Design review: a minibinder for a GNAT family N-acetyltransferase

The starting design is a 65-residue minibinder that lays a sheet and a short helix against a GNAT family N-acetyltransferase. All structures and outcomes here are computed, with each change in binding reflecting how a prediction rates the variant's interface.

Target: MTEIEQGAWTIRSARADELHLLAAIEIDAFWALHEAGAVACEPTSLPLDVLEQSLAKGLLFVAVDGMDQPFGFVAGLLKDGSVHIAELDVVRRWQKRGVGRRLMKTAIEAARLQGAEGVTLTTDRQVAFNAPFYTSVGFQILDDEERPAVLTQILENELAHGADPARRVAMALRF

Starting binder: MEEVKKLSENPREIDGELRYFEFEGDKVKYIYPEVDEEQLEFYSKFKNVEAVLIDGKWFVKIKVR

Folding the sequences together gives this model.
Amino acid sequence: MTEIEQGAWTIRSARADELHLLAAIEIDAFWALHEAGAVACEPTSLPLDVLEQSLAKGLLFVAVDGMDQPFGFVAGLLKDGSVHIAELDVVRRWQKRGVGRRLMKTAIEAARLQGAEGVTLTTDRQVAFNAPFYTSVGFQILDDEERPAVLTQILENELAHGADPARRVAMALRF
Amino acid sequence: MEEVKKLSENPREIDGELRYFEFEGDKVKYIYPEVDEEQLEFYSKFKNVEAVLIDGKWFVKIKVR
Repeated sequence: MTEIEQGAWTIRSARADELHLLAAIEIDAFWALHEAGAVACEPTSLPLDVLEQSLAKGLLFVAVDGMDQPFGFVAGLLKDGSVHIAELDVVRRWQKRGVGRRLMKTAIEAARLQGAEGVTLTTDRQVAFNAPFYTSVGFQILDDEERPAVLTQILENELAHGADPARRVAMALRF
Repeated sequence: MEEVKKLSENPREIDGELRYFEFEGDKVKYIYPEVDEEQLEFYSKFKNVEAVLIDGKWFVKIKVR
């Protein structure tokens, strides 16, 4: 197989019978995070109902290879008039090929088409890739005074599950 | 053996490694990623993770929330 065939992929809406595959992709990312020396916590996926809610709102998209097999996904949730990105994952073999950027842009356009006020996310400010990547897509870091109550609650829940408060930051893109 | 037979009906390969799935109705309840010895030692530290041997290969049982 040539390098050109390795690059064949597309983005589509997820299907209801694929949620287990997306959860598996997410769990693989947990191992990779551990290998990078991140904070140890119990391995888990997003709660399955988060993926279900995302699917039901038309905000769950997958990257698929030439055999229609998912290798990455983005999950958006409608929260207080904005779309919150609950998860963005791409398997290691497909990273650094623009997949995550196209997934994120797909979710942003879907949010715009649904009449959302904008898109939000939380991320690790100390992972060198994260904040520059989201900034390049159009997100801006929110300080405490700019952060809506819903994002504060999301951050507090992350802290309750072991996230380091010095590392977590909220970001937003307004339409 | 009933558990093993049920799991073997729906495996998926992701990046060359098997994943088994256990469902309750149409909702996945557990995911069983294939693991090597290093991964097995790491995962054994967590209360919500159980090791399972399936057809001579090691997997870990991880609960989906």

The binder's third and fourth strands cover the target helix bearing H20, L21, A24 and I27, while its own helix meets target F30, W31 and H34. Its later loops follow the target loop around P43. Salt bridges join binder D15, R19 and K27 to target R93, D28 and E52, respectively. Each step mutates the parent, meaning the best design so far, and every mutation is in the binder.

Step 1. F42→Y adds a hydroxyl to a helix residue that rests against target F30, W31 and H34. For the binder carrying it, predicted association is disfavored relative to the parent, which stays. The variant cannot be placed reliably on the target, so there are no contacts to explain the loss.

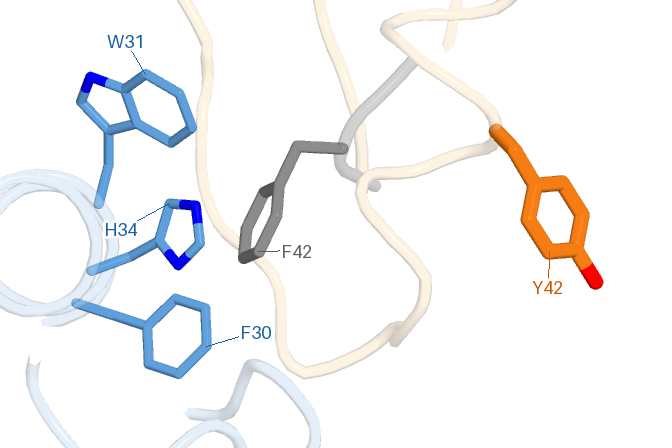
F42→Y, laid onto the parent's pose beside target F30, W31 and H34, with the old side chain gray, the new one orange and target residues blue. The close-ups each come from a single predicted structure, whose polar contacts are dashed; the text goes by what most predictions agree on, which may be fewer bonds.

Step 2. D15→Y + F23→M replaces a loop aspartate that touches target V91 and pairs with R93, and a strand ring that meets target H20. This binder is a weaker predicted hit and is set aside. Its pose is uncertain. Losing either the charge pair or the ring could be responsible.

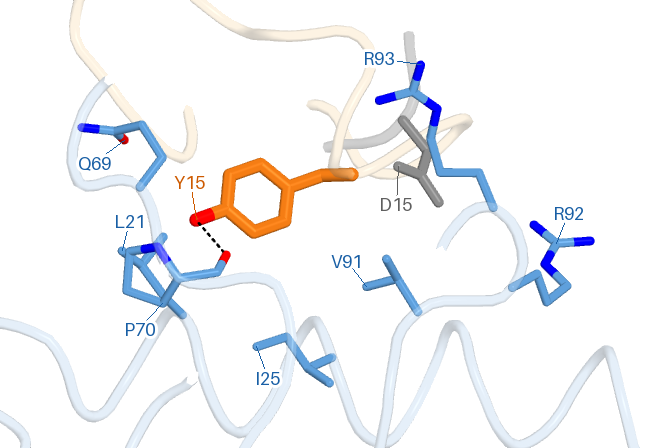
D15→Y with target V91, R92 and R93.

Step 3. F21→A removes a third-strand ring that covers target H20, L21 and A24. The variant is a drop, predicted to bind far worse. No dependable pose emerges. A methyl group probably cannot fill the space the ring occupies against the target helix.

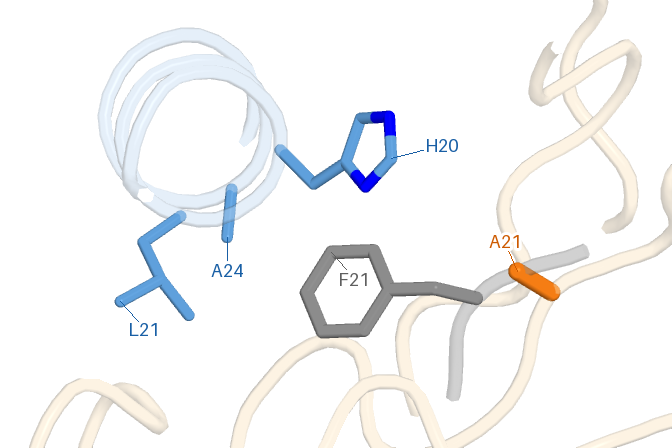
F21→A with target H20, L21 and A24.

Step 4. D15→R + R19→S changes the residue paired with target R93 and the one that touches target A24 and pairs with D28. Modelled association is less favorable, and the parent stands. R15 takes over the bridge to target D28, while S19 makes no lasting contact. Binder I14 gains target A24, but binder I31 loses target I27. Trading two salt bridges for one may account for the decline.

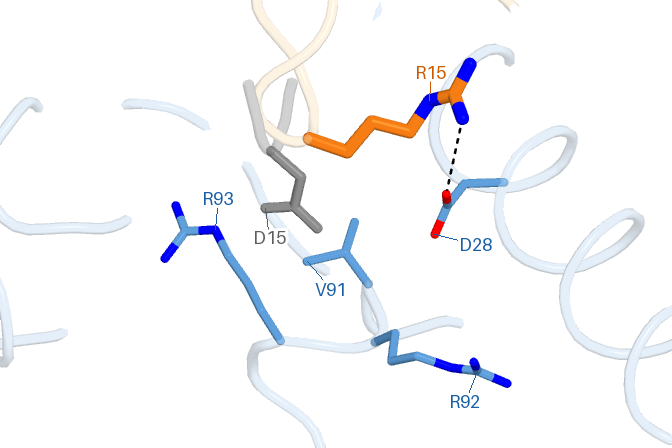
D15→R with target D28, V91, R92 and R93.

Step 5. F21→T + I31→V + R65→I alters the ring over target H20, L21 and A24, a strand residue against target A23, A24 and I27, and the terminal arginine, which hydrogen-bonds to target T44 and touches P47. The binder is a much weaker hit in the prediction and is discarded. Its placement is unresolved. Step 3 makes the lost ring a suspect, though all three mutations may contribute.

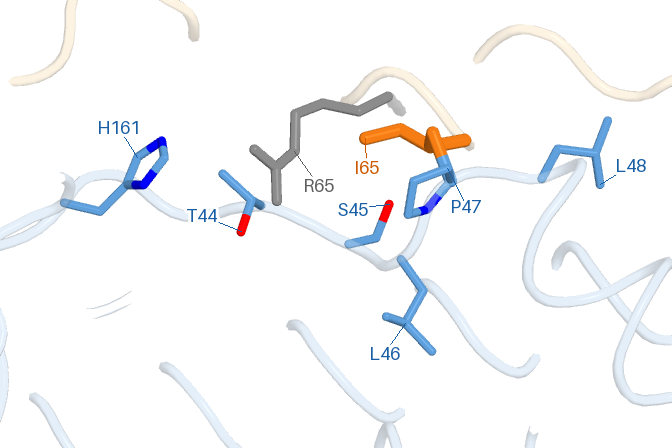
R65→I with the target stretch from T44 to L48.

Step 6. R12→Y changes a second-strand residue whose only partner is target L21. This variant is a keeper, predicted to bind better, and becomes the parent. Y12 retains L21, adds target A24 and Q69, and hydrogen-bonds to the backbone of target P70. Tyrosine likely suits a spot where nonpolar side chains lie beside an available backbone group.

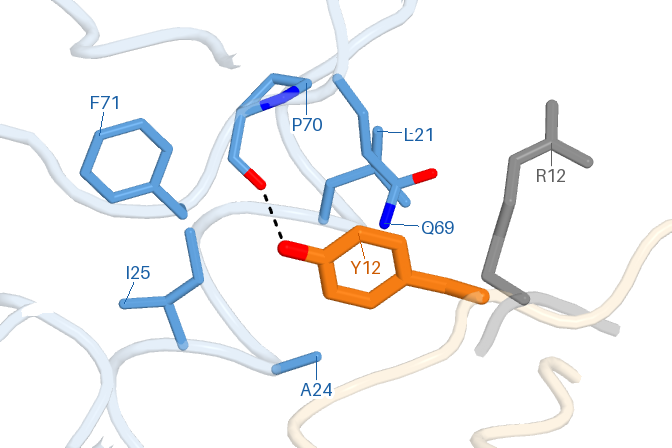
R12→Y with target L21, A24, Q69 and P70.

Step 7. Y43→L replaces a helix ring touching target F30 and P43. Computed association is disfavored, so the tyrosine stays. L43 holds P43 but exchanges F30 for target W31. Binder F46 loses target P43, binder N48 loses a hydrogen bond to target E42, and binder E17 comes close to the like-charged target D28. The smaller side chain may let this end of the binder settle less favorably.

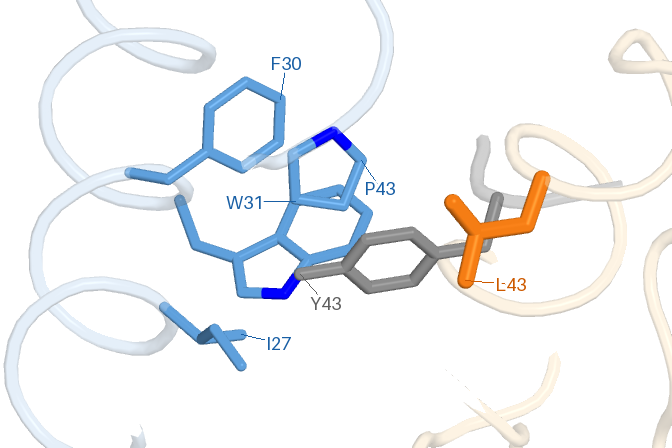
Y43→L with target F30, W31 and P43.

Step 8. D15→W + I31→W + R65→I replaces the residue against target R93, the one over target A23, A24 and I27, and the arginine that touches target P47 and hydrogen-bonds to the S45 backbone. This is a far weaker predicted hit and goes no further. The pose is too uncertain to read. Crowding by tryptophan and lost polar interactions are both plausible causes.

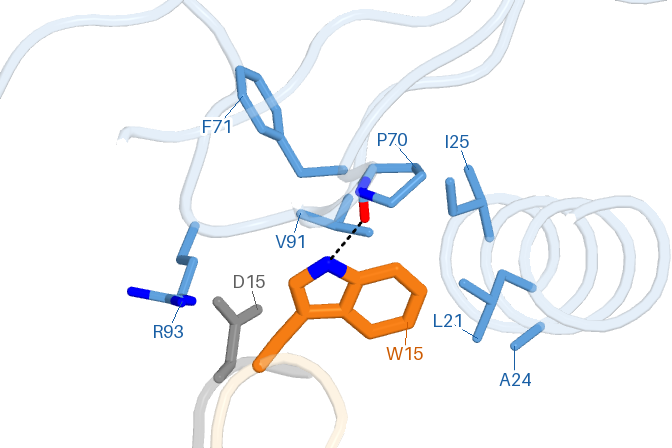
D15→W with target L21, I25, V91 and R93.

Step 9. R19→F exchanges a third-strand arginine, salt-bridged to target D28, for a ring. The variant is predicted to bind better and is kept as the parent. F19 lies against target A24 and I27. Binder I14, P33 and F42 gain target I25, I27 and P43, respectively, while binder I62 loses I27. Covering the helix's nonpolar face seems to be worth more than this salt bridge.

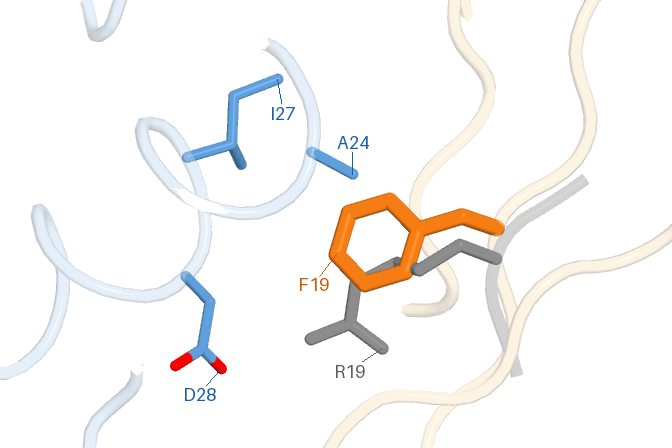
R19→F with target A24, I27 and D28.

Step 10. P11→A + E17→Y + F42→Y changes a proline with no stable target contact, a glutamate that pairs with target R92 but sits near D28, and the ring against target F30, W31, H34 and P43. Predicted association is favored over the parent, and all three carry forward. A11 still has no steady partner, Y17 leans on R92, and Y42 trades P43 for a hydrogen bond to the target C41 backbone. Binder E3 gains target R93 and W94, and binder V4 gains target L21, although Y12 loses its bond to target P70. Relief of the repulsion with D28 may help. F42→Y alone lost ground in step 1, so it either depends on context or is carried by its companions.

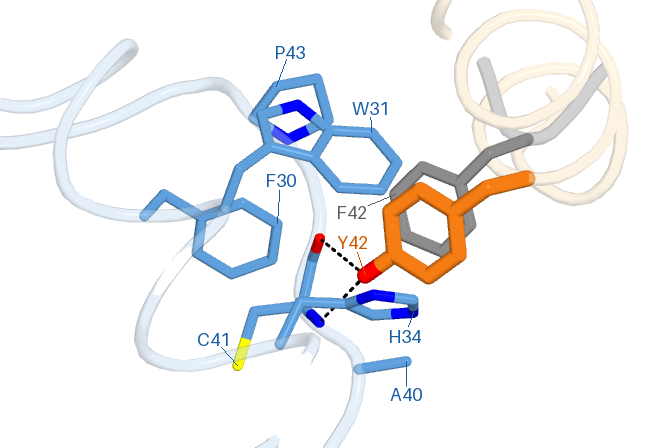
F42→Y with target F30, W31, H34 and C41.

Step 11. F21→M puts a flexible chain in place of the ring now touching target H20 and A24. The binder is a weaker modelled hit, and the parent is unchanged. M21 reaches only H20, and binder D15 loses a salt bridge to target R92. As with alanine, the likely problem is incomplete coverage of the helix.

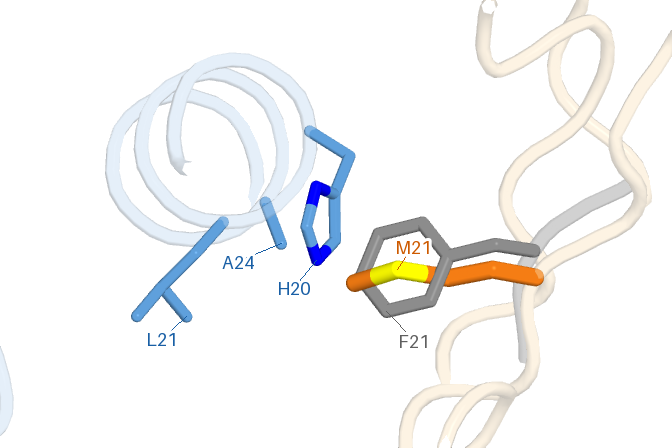
F21→M with target H20, L21 and A24.

Step 12. I14→V + Y17→R + F23→V alters a second-strand residue spanning target A24, D28 and V91, along with the rings against target R92 and H20. This variant is dropped, with much worse predicted binding. V14 keeps only D28, V23 hardly reaches H20, and binder D15 loses several contacts. R17 forms a salt bridge with target D28, which apparently cannot make up for the thinner packing.

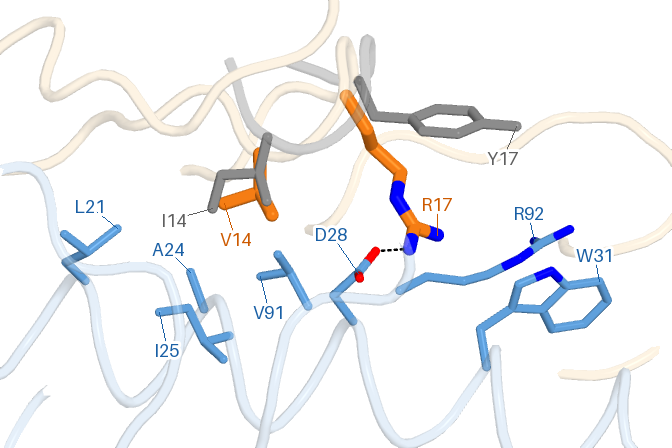
I14→V + Y17→R with target A24, D28, V91 and R92.

Step 13. V4→S + I14→E puts polar groups at a first-strand valine touching target L21, Q69, F71 and V91, and at the isoleucine against target A24, D28 and V91. Computed association is strongly disfavored, and neither is kept. S4 only grazes Q69. E14 holds V91 and pairs with target R93, but leaves A24 and D28. Lost nonpolar coverage is the likely cost, though its division between the two sites is unknown.

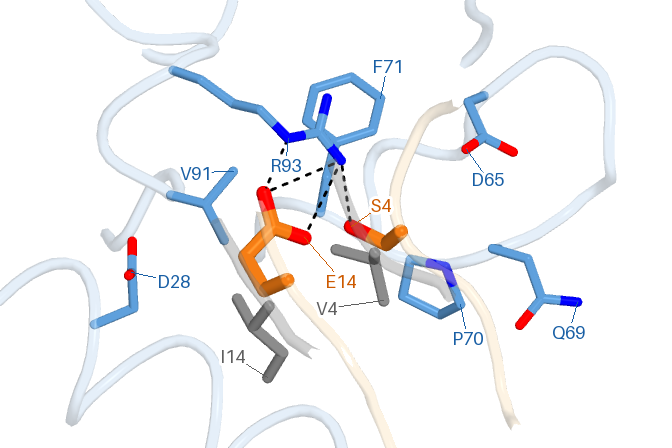
V4→S + I14→E with target D28, Q69, F71, V91 and R93.

Step 14. E2→M + Q39→V + I62→Q changes a loop residue brushing target M67, a helix residue against target W31, and a last-strand residue against target I27. The binder is a far weaker predicted hit and is rejected. With no trustworthy pose, contacts offer no explanation. Valine's poor fit to helices, or a polar group at position 62, could disturb the binder's own fold.

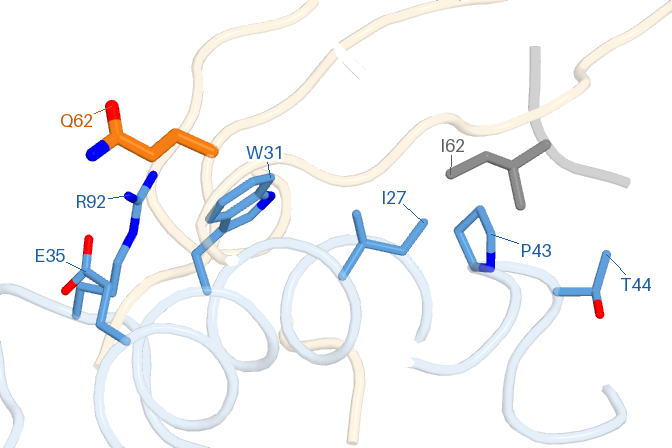
I62→Q, laid onto the parent's pose near target I27, P43 and T44.

Step 15. E2→M + E3→P replaces two N-terminal glutamates, one just brushing target M67, the other touching target R93 and W94 and hydrogen-bonding to W94. The variant is a keeper with better predicted binding, and it becomes the parent. M2 now rests on M67, and P3 fits against target V91 and W94, while binder F19 loses a contact with target D28. Nonpolar side chains probably suit this patch, and proline may also steady the terminus. Since E2→M now appears in an improved design, suspicion in step 14 shifts toward the other two mutations.

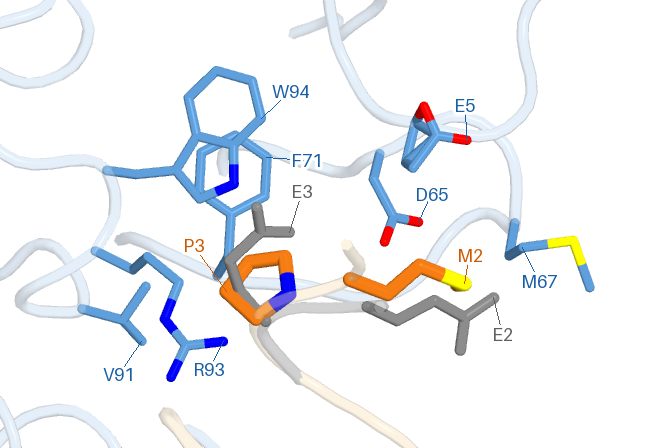
E2→M + E3→P with target M67, V91, R93 and W94.

Step 16. V4→L + E9→D enlarges the valine against target L21, Q69 and F71, and shortens a loop glutamate that skims target H20. Modelled association falls far below the parent's, so both are discarded. L4 touches only F71, D9 still skims H20, and binder M2 and P3 lose their contacts with target M67, V91 and W94. Leucine may push the N-terminus out of place, although it is not tested alone.

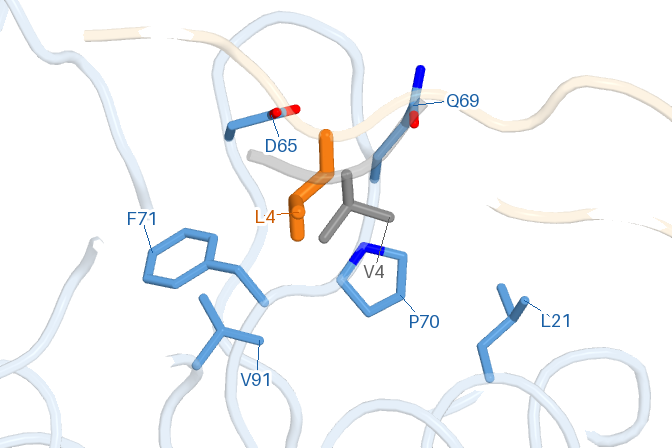
V4→L with target L21, Q69, F71 and V91.

Step 17. M1→E + F21→W changes the first residue, which lies against target R93, and the ring over target H20 and A24. This binder is a weaker predicted hit, and the parent remains. W21 keeps both partners and adds a hydrogen bond to the H20 backbone, but E1 scarcely meets R93. Binder D15 loses target V91, and binder V64 replaces K27 against target L48. Either the loosened terminus or the bulkier ring could be the cause.

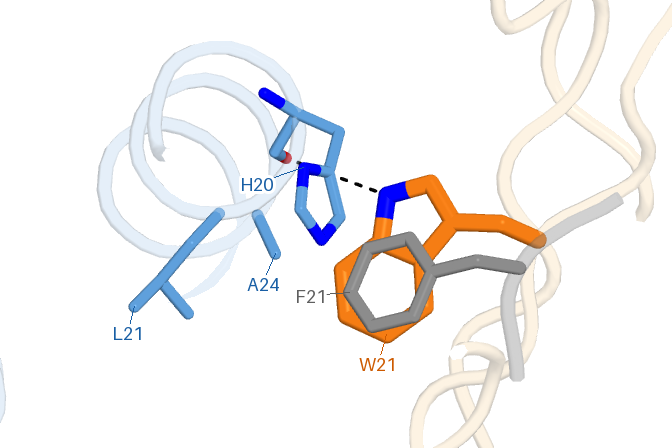
F21→W with target H20, L21 and A24.

Step 18. P3→Y replaces the proline set against target V91 and W94. The variant is predicted to bind worse and is dropped. Y3 makes only glancing contact with W94, binder M2 loses target M67, and binder D15 loses target D28 and V91. Proline's compact, rigid ring likely helps seat the neighboring residues as well as itself.

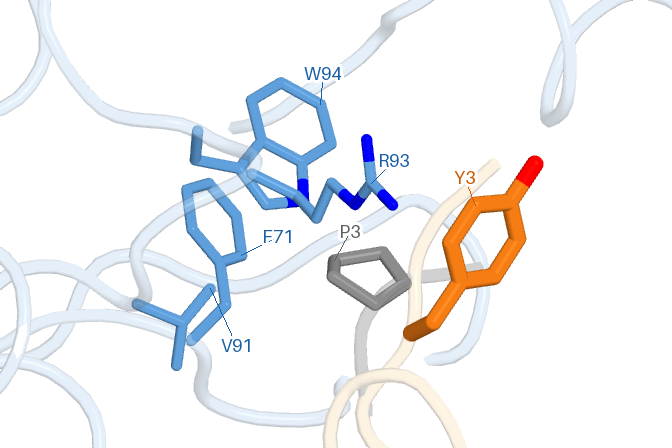
P3→Y with target F71, V91, R93 and W94.

The best design overall comes from step 15 and carries E2→M + E3→P + P11→A + R12→Y + E17→Y + R19→F + F42→Y. It is predicted to bind far better than the start, with a confidently modelled interface.

Final binder: MMPVKKLSENAYEIDGYLFYFEFEGDKVKYIYPEVDEEQLEYYSKFKNVEAVLIDGKWFVKIKVR

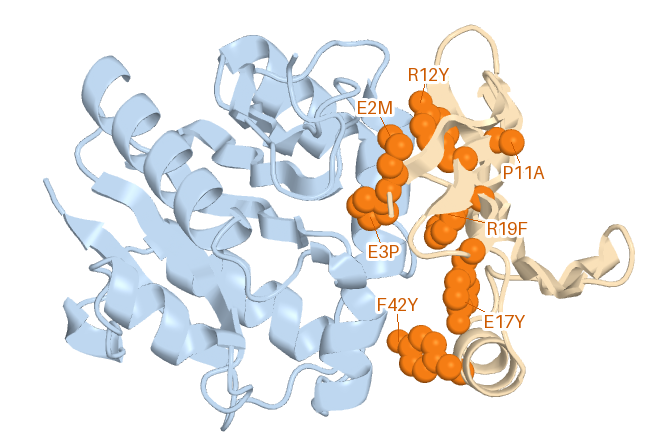
The whole final complex, with the target pale blue, the binder pale orange and side chains that differ from the start as orange spheres.

For this target, the predictions favor aromatic coverage of the helix from H20 to I27. Binder Y12 over target L21 and binder F19 over target A24 and I27 each improve the design on their own. Binder position 21 does best with phenylalanine, as alanine and methionine each fall short. At the target patch around F30, W31 and H34, the favored design has tyrosines at binder positions 42 and 43, with clearer support at 43.

Around target M67, F71, V91 and W94, the predictions favor closely fitted nonpolar residues: binder M2, P3, V4 and I14. Only proline is isolated by a single mutation, but every variant changing V4 or I14 fares far worse. Binder D15, paired with target R93, is also worth retaining, though all its replacements come with other mutations. The changes to avoid are shrinking the rings at binder positions 21 and 43, adding bulk at 3 or 4, and giving up nonpolar packing for a new salt bridge to target D28 or R93.